Tuning a minibinder against a ribonuclease HI family protein

The target is a ribonuclease HI family protein from a Chloroflexia bacterium.

Target sequence: MGSARPPVAPSPPPRKPARAVPGANYTLVFDGGSLGNPGKGYGSYEIVSPGGSLAARRVEFGNGMTNNQAEFRALLAGLEDLLERVGPSASELSIAIRGDSQLVIRGLTGEWRVKHPGLQPLHRQAGDMLKRFGSVDLAWHPRRESVRTFGH

Starting binder: QADFYEFNLGDPAHQREFRAFLRRLKAEGREARLDEASMPGGPERLAALLRNPDRPLSPEDGVPNVVVPRRR

A model of the two together, with the target as the first chain:
């Protein structure tokens, strides 16, 4: 009795890796949100280089979190991961950061001043981590890029 | 450039802060916009609240993300 391959049920398309930004040593893409606003927070990030994906993670943040807090925490999780991988070499590296949060991107470029006390510590922490890199390219990308990479 | 504010209107203390913020914006003649769909009543709800900051607030107003363009 020979083996037969059963038909495979349709599955959702595989998630696509984040696009590496040309000229950056690393590209970090992040997305965060909450179920309810505020609600249960979650985030995702991916770190890529021209050679491929180095890390992709989904993280749960707990309850009582706004969408914006979750966006910052997703970025912080990705930055912590990258800094652990590169260590002191960070000061010689260029990174590109992409996300669909106007607040996180514009807050970190200085285009928007963040006035909310619940966001200010997260904004400061992210800014301090970015200063450890030789150069940082922050840019917003549309939500469809987050859906492409993370499915949400 | 602009200033970004976020208020969790499920919290009564934040409701008071938001009302004080709206009164300040109105007194200064400042324009304000919502970022993203952060209030269920949308930009029209924010505009109504700016016209009369004493309007009732509720947790159902959500978590307004308000962008205030800076004057020179």

Nothing here was measured in an experiment; all structures and binding effects are computed predictions.

1. Would the binder be a stronger or weaker candidate with asparagine in place of its Asp3, lysine in place of Glu6 and methionine in place of Phe7? Prediction: Much weaker, it seems, so the starting design remains the incumbent, the best so far. No reliable complex emerges. In the incumbent's first strand, Asp3 forms a salt bridge with target Arg113, while Glu6 hydrogen-bonds to target Asn68 and rests against Thr66 and His116. Phe7 has no lasting contact, so the removed acids are the likelier causes.

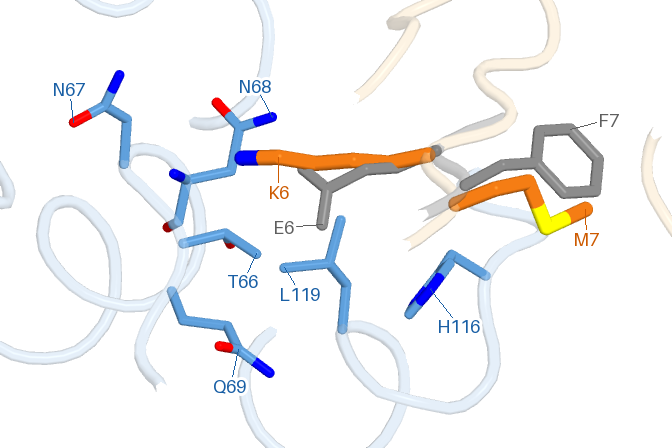
Lysine at 6 and methionine at 7, overlaid on the earlier pose near target Thr66, Asn68 and His116, with old side chains gray, new ones orange and target residues blue. Only one of the repeated predictions is pictured each time, with dashes for its possible hydrogen bonds; only those that persist from model to model count as bonds in the text.

2. What binding outcome is expected with valine in place of Ala2, asparagine in place of Phe4, isoleucine in place of Tyr5 and lysine in place of Glu6? Prediction: Likely severely impaired, with no dependable pose. The incumbent's first strand pairs with the target backbone, Ala2 with Glu111 and Arg113, and Phe4 with Arg113 and Lys115. Phe4 also packs against target Leu103 and Trp112, a nonpolar surface that should suit asparagine poorly, though no single substitution can be blamed.

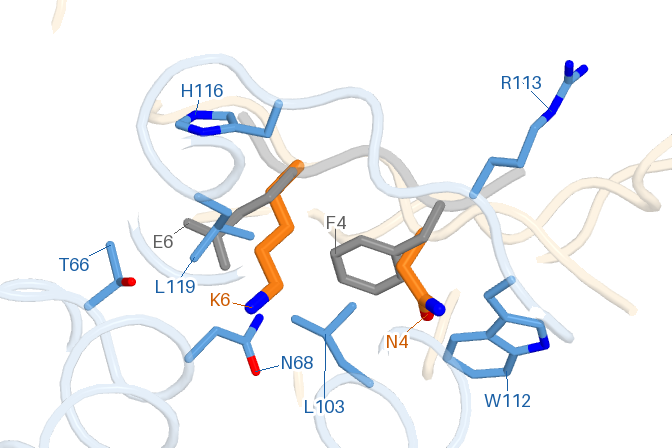
Asparagine at 4 and lysine at 6, overlaid on the earlier pose near target Asn68, Leu103 and Trp112.

3. What happens to binding with asparagine in place of Gln1, glutamate in place of Ala2 and methionine in place of Phe4? Prediction: Decline. The expected loss is large, and the binder finds no settled position. Glu6 is retained, so it is evidently not enough alone. Methionine lacks Phe4's flat ring, and Glu2 could bring negative charge near target Glu111.

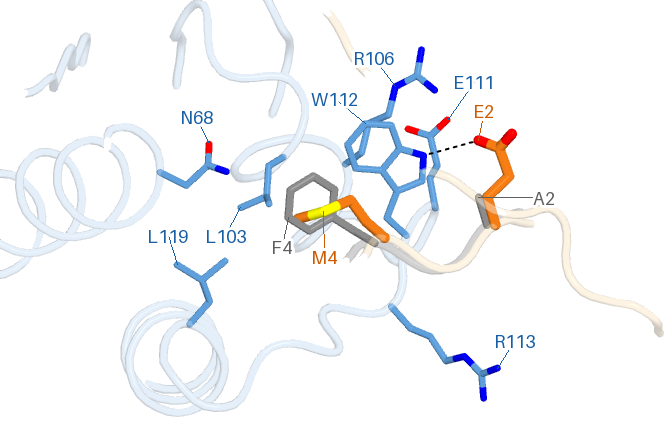
Methionine at 4 and glutamate at 2, with target Leu103, Glu111 and Trp112.

4. Do valine in place of Gln1, glutamine in place of Ala2 and arginine in place of Glu6 improve the fit to the target? Prediction: No, modelled binding worsens greatly, and the pose becomes uncertain. Gln1 only grazes target Gly110 and Glu111, so suspicion falls on enlarging Ala2 or reversing Glu6's charge.

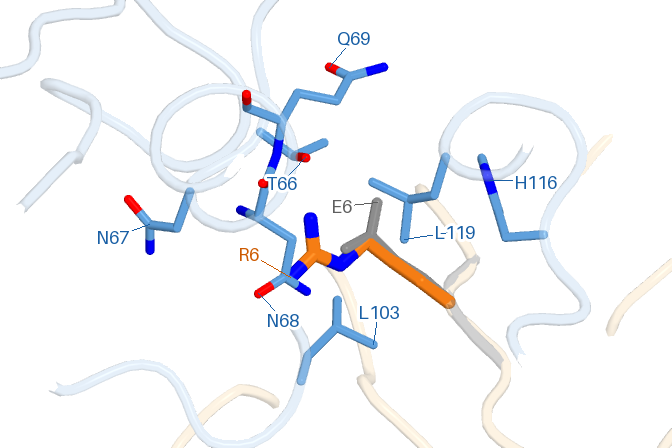
Arginine at 6, overlaid on the earlier pose near target Thr66, Asn68 and His116.

5. Do histidine in place of Gln1, histidine in place of Tyr5 and glutamine in place of Asn8 loosen the binder's hold? Prediction: No, the computed hold becomes firmer, and this variant becomes the incumbent. His1 packs against target Glu111, and His5 keeps tyrosine's contact with target Lys115. The longer Gln8 meets target Thr66 instead of Pro38, while Glu6 gives up Thr66. The credit cannot be divided among the three.

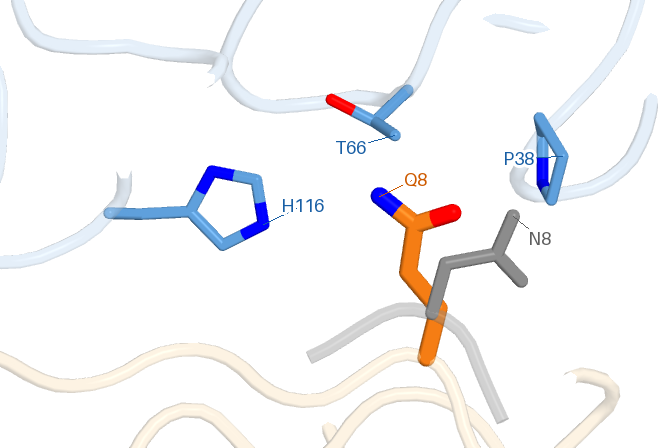
Glutamine at 8, with target Pro38, Thr66 and His116.

6. Would glycine in place of Ala2 make a stronger or weaker candidate? Prediction: Weaker, it seems. The backbone hydrogen bonds to target Glu111 and Arg113 survive, and Glu6 even regains target Thr66, so the contacts do not explain the loss. Glycine's flexibility may make the strand costlier to order.

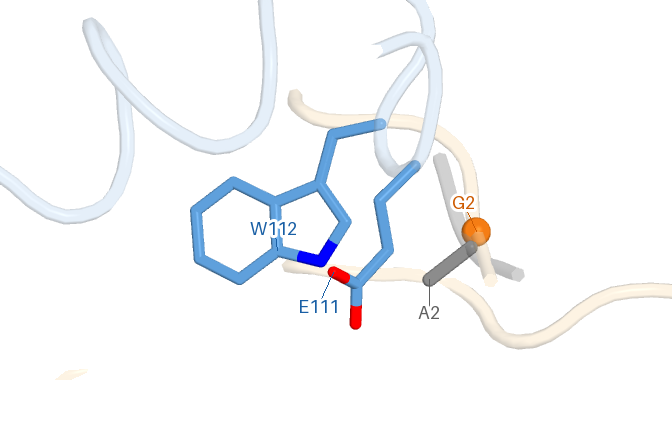
Glycine at 2, with target Glu111 and Trp112.

7. How is binding expected to compare with glutamate in place of His14? Prediction: Likely improved, giving a new incumbent. From the binder's first helix, His14 only brushed target His116, whereas Glu14 hydrogen-bonds to it. A carboxylate is a good acceptor for a histidine NH, which plausibly explains the gain. The binder's Glu6 also picks up target Leu119.

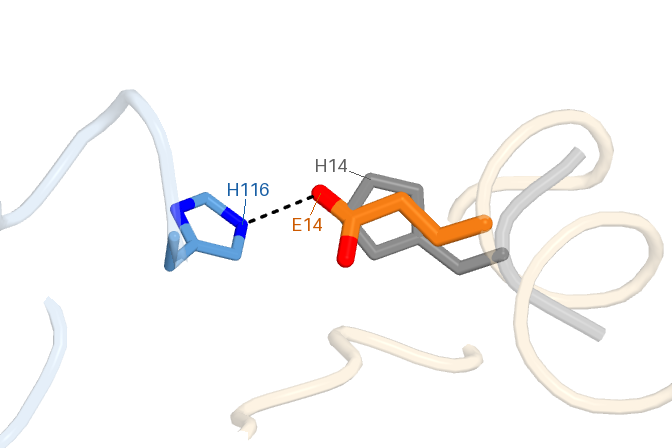
Glutamate at 14, with target His116.

8. What verdict describes the effect on binding of aspartate in place of Asn65? Prediction: Decline. It is steep, with no credible complex modelled. Asn65, in the binder's second strand, hydrogen-bonds to target Asn68. Aspartate has nearly the same shape but is charged and lacks the amide hydrogens, suggesting that this spot needs a neutral donor.

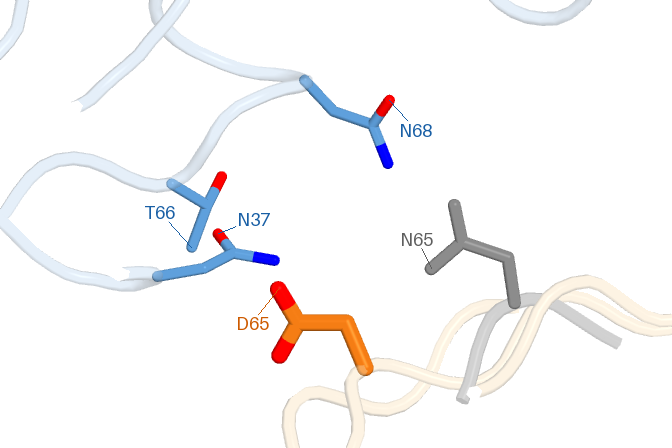
Aspartate at 65, overlaid on the earlier pose near target Asn37, Thr66 and Asn68.

9. Is the interface better matched with glutamine in place of Glu36, valine in place of Ala37 and aspartate in place of Asn65? Prediction: No, expected binding is far worse, again without a trustworthy pose. The binder's Glu36 scarcely reaches target Gln102, and its Ala37 makes no steady contact. Aspartate at 65 was enough alone, and these loop substitutions do not rescue it.

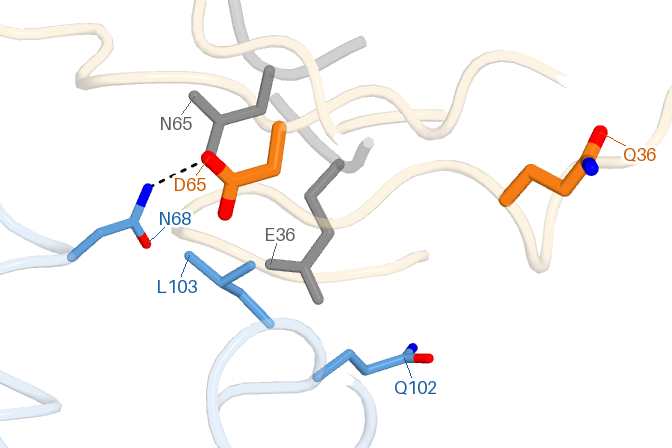
Aspartate at 65 and glutamine at 36, with target Asn68, Gln102 and Leu103.

10. Is the hold reduced by glutamine in place of Asp3, methionine in place of Phe4, histidine in place of Gln8 and aspartate in place of Glu14? Prediction: Yes, the modelled hold is sharply reduced, and no clear placement is found. Gln3 cannot form the salt bridge to target Arg113, Met4 lacks the ring, and the shorter Asp14 may not reach target His116. Any of these could contribute.

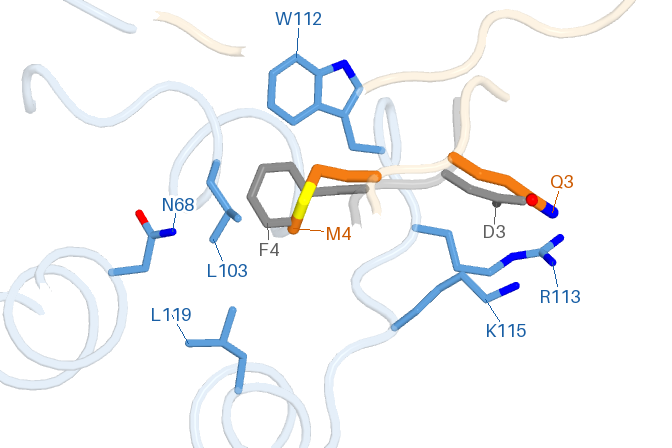
Methionine at 4 and glutamine at 3, with target Leu103, Trp112, Arg113 and Lys115.

11. Would tryptophan in place of Phe4, glutamate in place of His5 and tryptophan in place of Arg70 strengthen or weaken the candidate? Prediction: Weaken it considerably, it seems. The variant still docks, with attractive features: Trp4 additionally reaches target Asn68 and Leu119, Glu5 and Asp3 form salt bridges with target Lys115, and Trp70 removes a positive charge beside target Arg113. However, position 4 loses its backbone hydrogen bond to Lys115, and the binder's Glu6, Gln8 and Asp35 lose target Leu119, Thr66 and Trp112, respectively. The bulkier ring may push the strand out of place, though it is not tested alone.

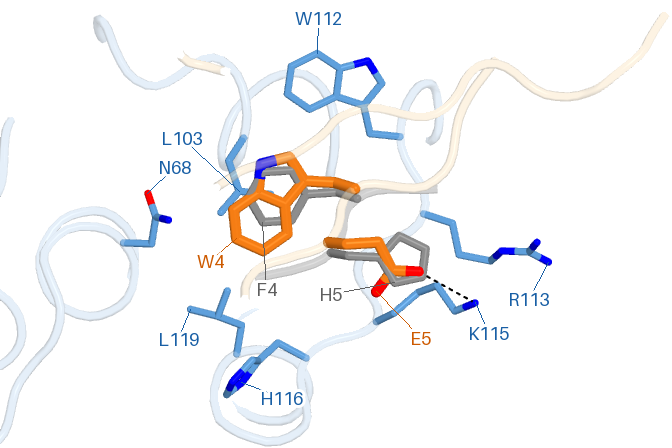
Tryptophan at 4 and glutamate at 5, with target Leu103, Trp112, Lys115 and Leu119.

12. What is expected of binding with valine in place of Ala2, isoleucine in place of Asn65 and lysine in place of Arg70? Prediction: Likely badly impaired, with the pose unresolved. Isoleucine cannot make Asn65's hydrogen bond to target Asn68, which fits a need for the amide, but the other substitutions may share the blame.

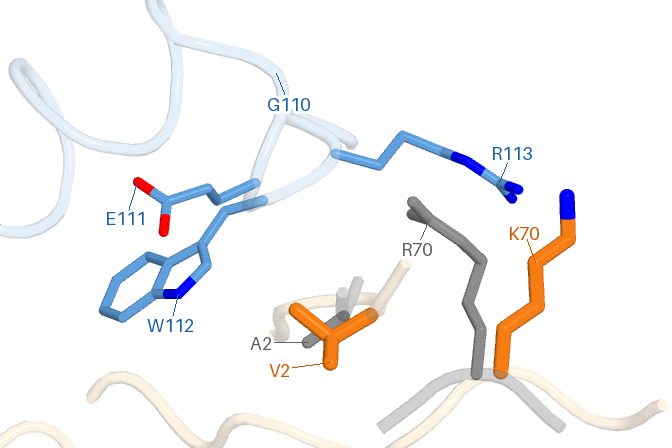
Valine at 2 and lysine at 70, with target Glu111, Trp112 and Arg113.

13. How does binding respond to arginine in place of Glu6, aspartate in place of Gln8 and tyrosine in place of Val67? Prediction: Decline. The computed drop is large, leaving no convincing complex. Besides the charge reversal at 6, Asp8 may miss target Thr66, and tyrosine may crowd the spot where Val67 meets target Trp112.

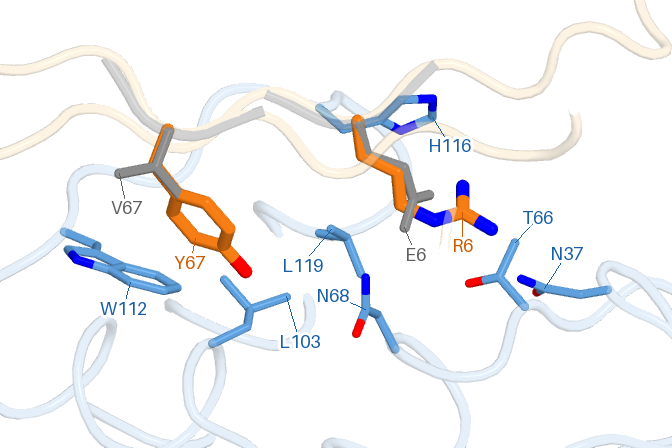
Arginine at 6 and tyrosine at 67, overlaid on the earlier pose near target Asn68, Trp112 and His116.

14. Does glutamine in place of Glu36, alone, improve complementarity? Prediction: No, modelled binding is about unchanged, and the incumbent stays. This loop residue trades a glancing contact with target Gln102 for one with Asn68, so its charge appears to matter little.

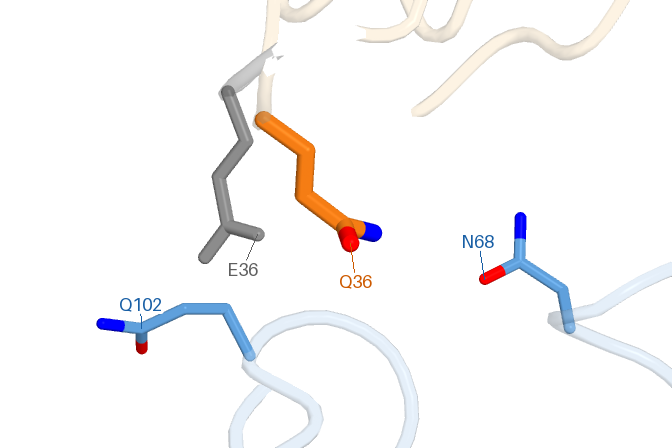
Glutamine at 36, with target Asn68 and Gln102.

15. Does the grip slacken with serine in place of Ala2, asparagine in place of Glu6 and tyrosine in place of Glu14? Prediction: Yes, the expected grip is far weaker, with no reliable pose. Both glutamates that meet target His116 are gone, and shorter, neutral asparagine may be unable to span target Asn68 and His116 as Glu6 does.

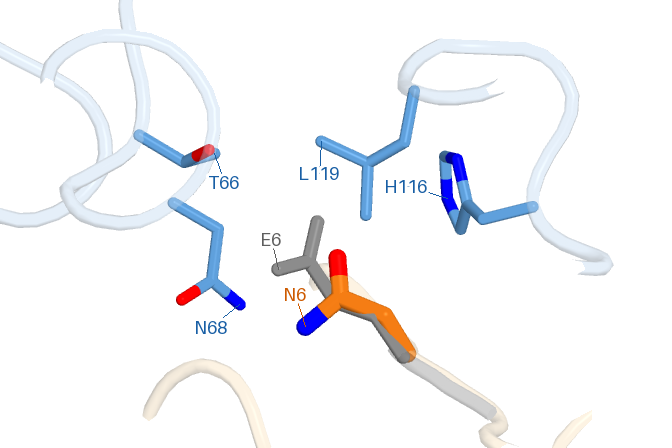
Asparagine at 6, with target Asn68, His116 and Leu119.

16. Would arginine in place of Glu6, alone, give a stronger or weaker candidate? Prediction: Much weaker, it seems, and the docking becomes uncertain. Glu6 hydrogen-bonds to target Asn68 and packs against His116 and Leu119. Arginine is longer, positive and a donor, so the site probably wants an acidic acceptor. This substitution could by itself account for trials 4 and 13.

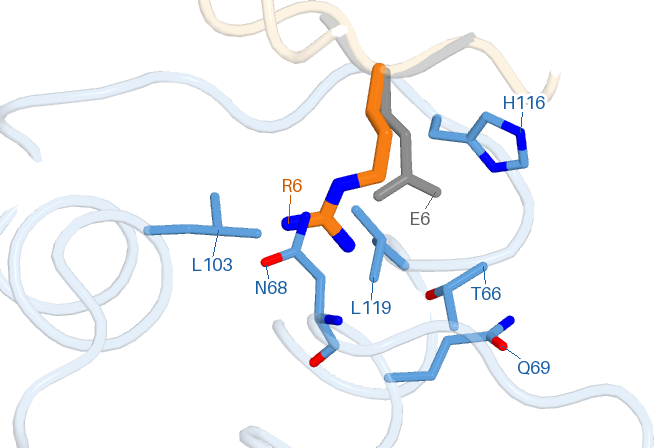
Arginine at 6, overlaid on the earlier pose near target Asn68, His116 and Leu119.

17. How should binding compare with glutamine in place of His1, serine in place of Arg33, leucine in place of Asp35 and aspartate in place of Asn52? Prediction: Likely improved, and all four are carried forward. Leu35 packs against target Trp112 as aspartate did, but a nonpolar side chain should suit that ring better. This is the likeliest explanation, though it is not isolated. Gln1 returns to grazing target Gly110 and Glu111, Ser33 drops a faint contact with Trp112, and position 52 still has no steady contact.

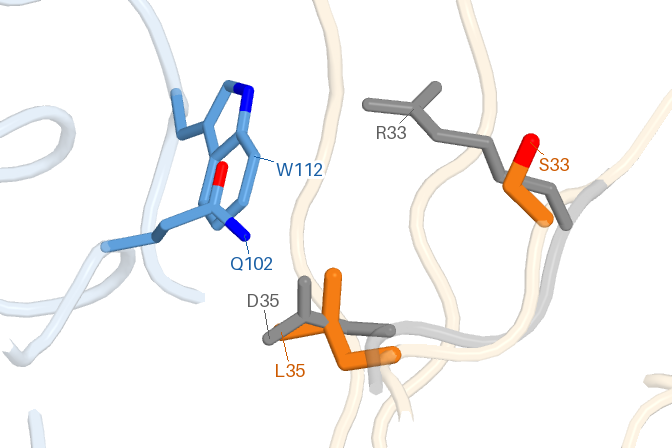
Leucine at 35 and serine at 33, with target Gln102 and Trp112.

18. What verdict sums up binding with leucine in place of Ala2, alanine in place of His5, histidine in place of Glu6 and tyrosine in place of Glu14? Prediction: Decline. The expected loss is large, and no firm pose remains. Both acids beside target His116 are again removed, along with the ring resting on target Lys115, so the cause cannot be narrowed to one substitution.

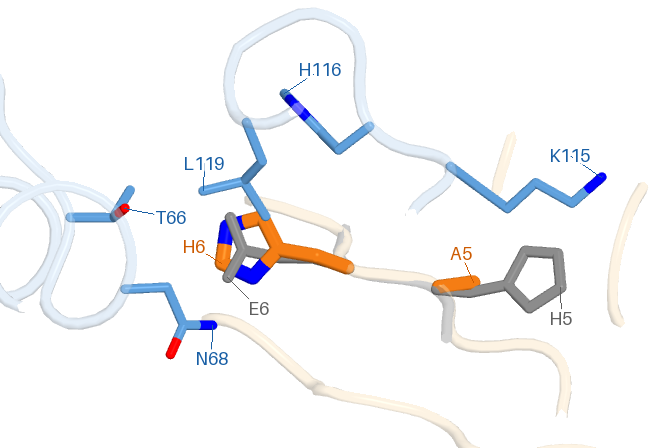
Histidine at 6 and alanine at 5, overlaid on the earlier pose near target Asn68, Lys115 and His116.

The best design comes from trial 17. It carries His5, Gln8, Glu14, Ser33, Leu35 and Asp52, has a confidently modelled interface, and is predicted to bind far better than the start.

Final binder: QADFHEFQLGDPAEQREFRAFLRRLKAEGREASLLEASMPGGPERLAALLRDPDRPLSPEDGVPNVVVPRRR

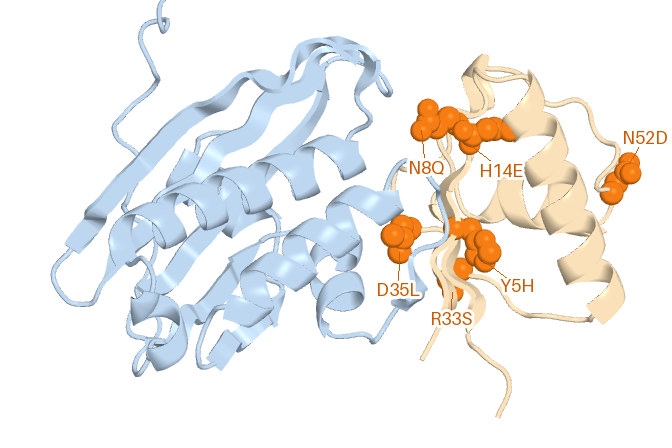
The final complex, with the target pale blue, the binder pale orange and side chains that differ from the start as orange spheres.

The predictions favor a binder whose first strand pairs with the target backbone at Glu111, Arg113 and Lys115. Along that strand, they favor alanine at 2, aspartate at 3 for target Arg113, phenylalanine at 4 for target Leu103 and Trp112, and a ring such as histidine at 5 against target Lys115. Nonpolar Leu35 and Val67 complete the packing on target Trp112. On the polar side, they favor Glu6 and Asn65 hydrogen-bonded to target Asn68, Glu14 hydrogen-bonded to target His116, and Gln8 against target Thr66.

The clearest things to avoid, each tested alone, are arginine at 6, aspartate at 65 and, less severely, glycine at 2. Larger residues at 2 and replacements for Asp3 or Phe4 also fare poorly, but appear only alongside other substitutions. Extra contacts and salt bridges need not improve predicted binding when backbone pairing and existing packing are lost with them.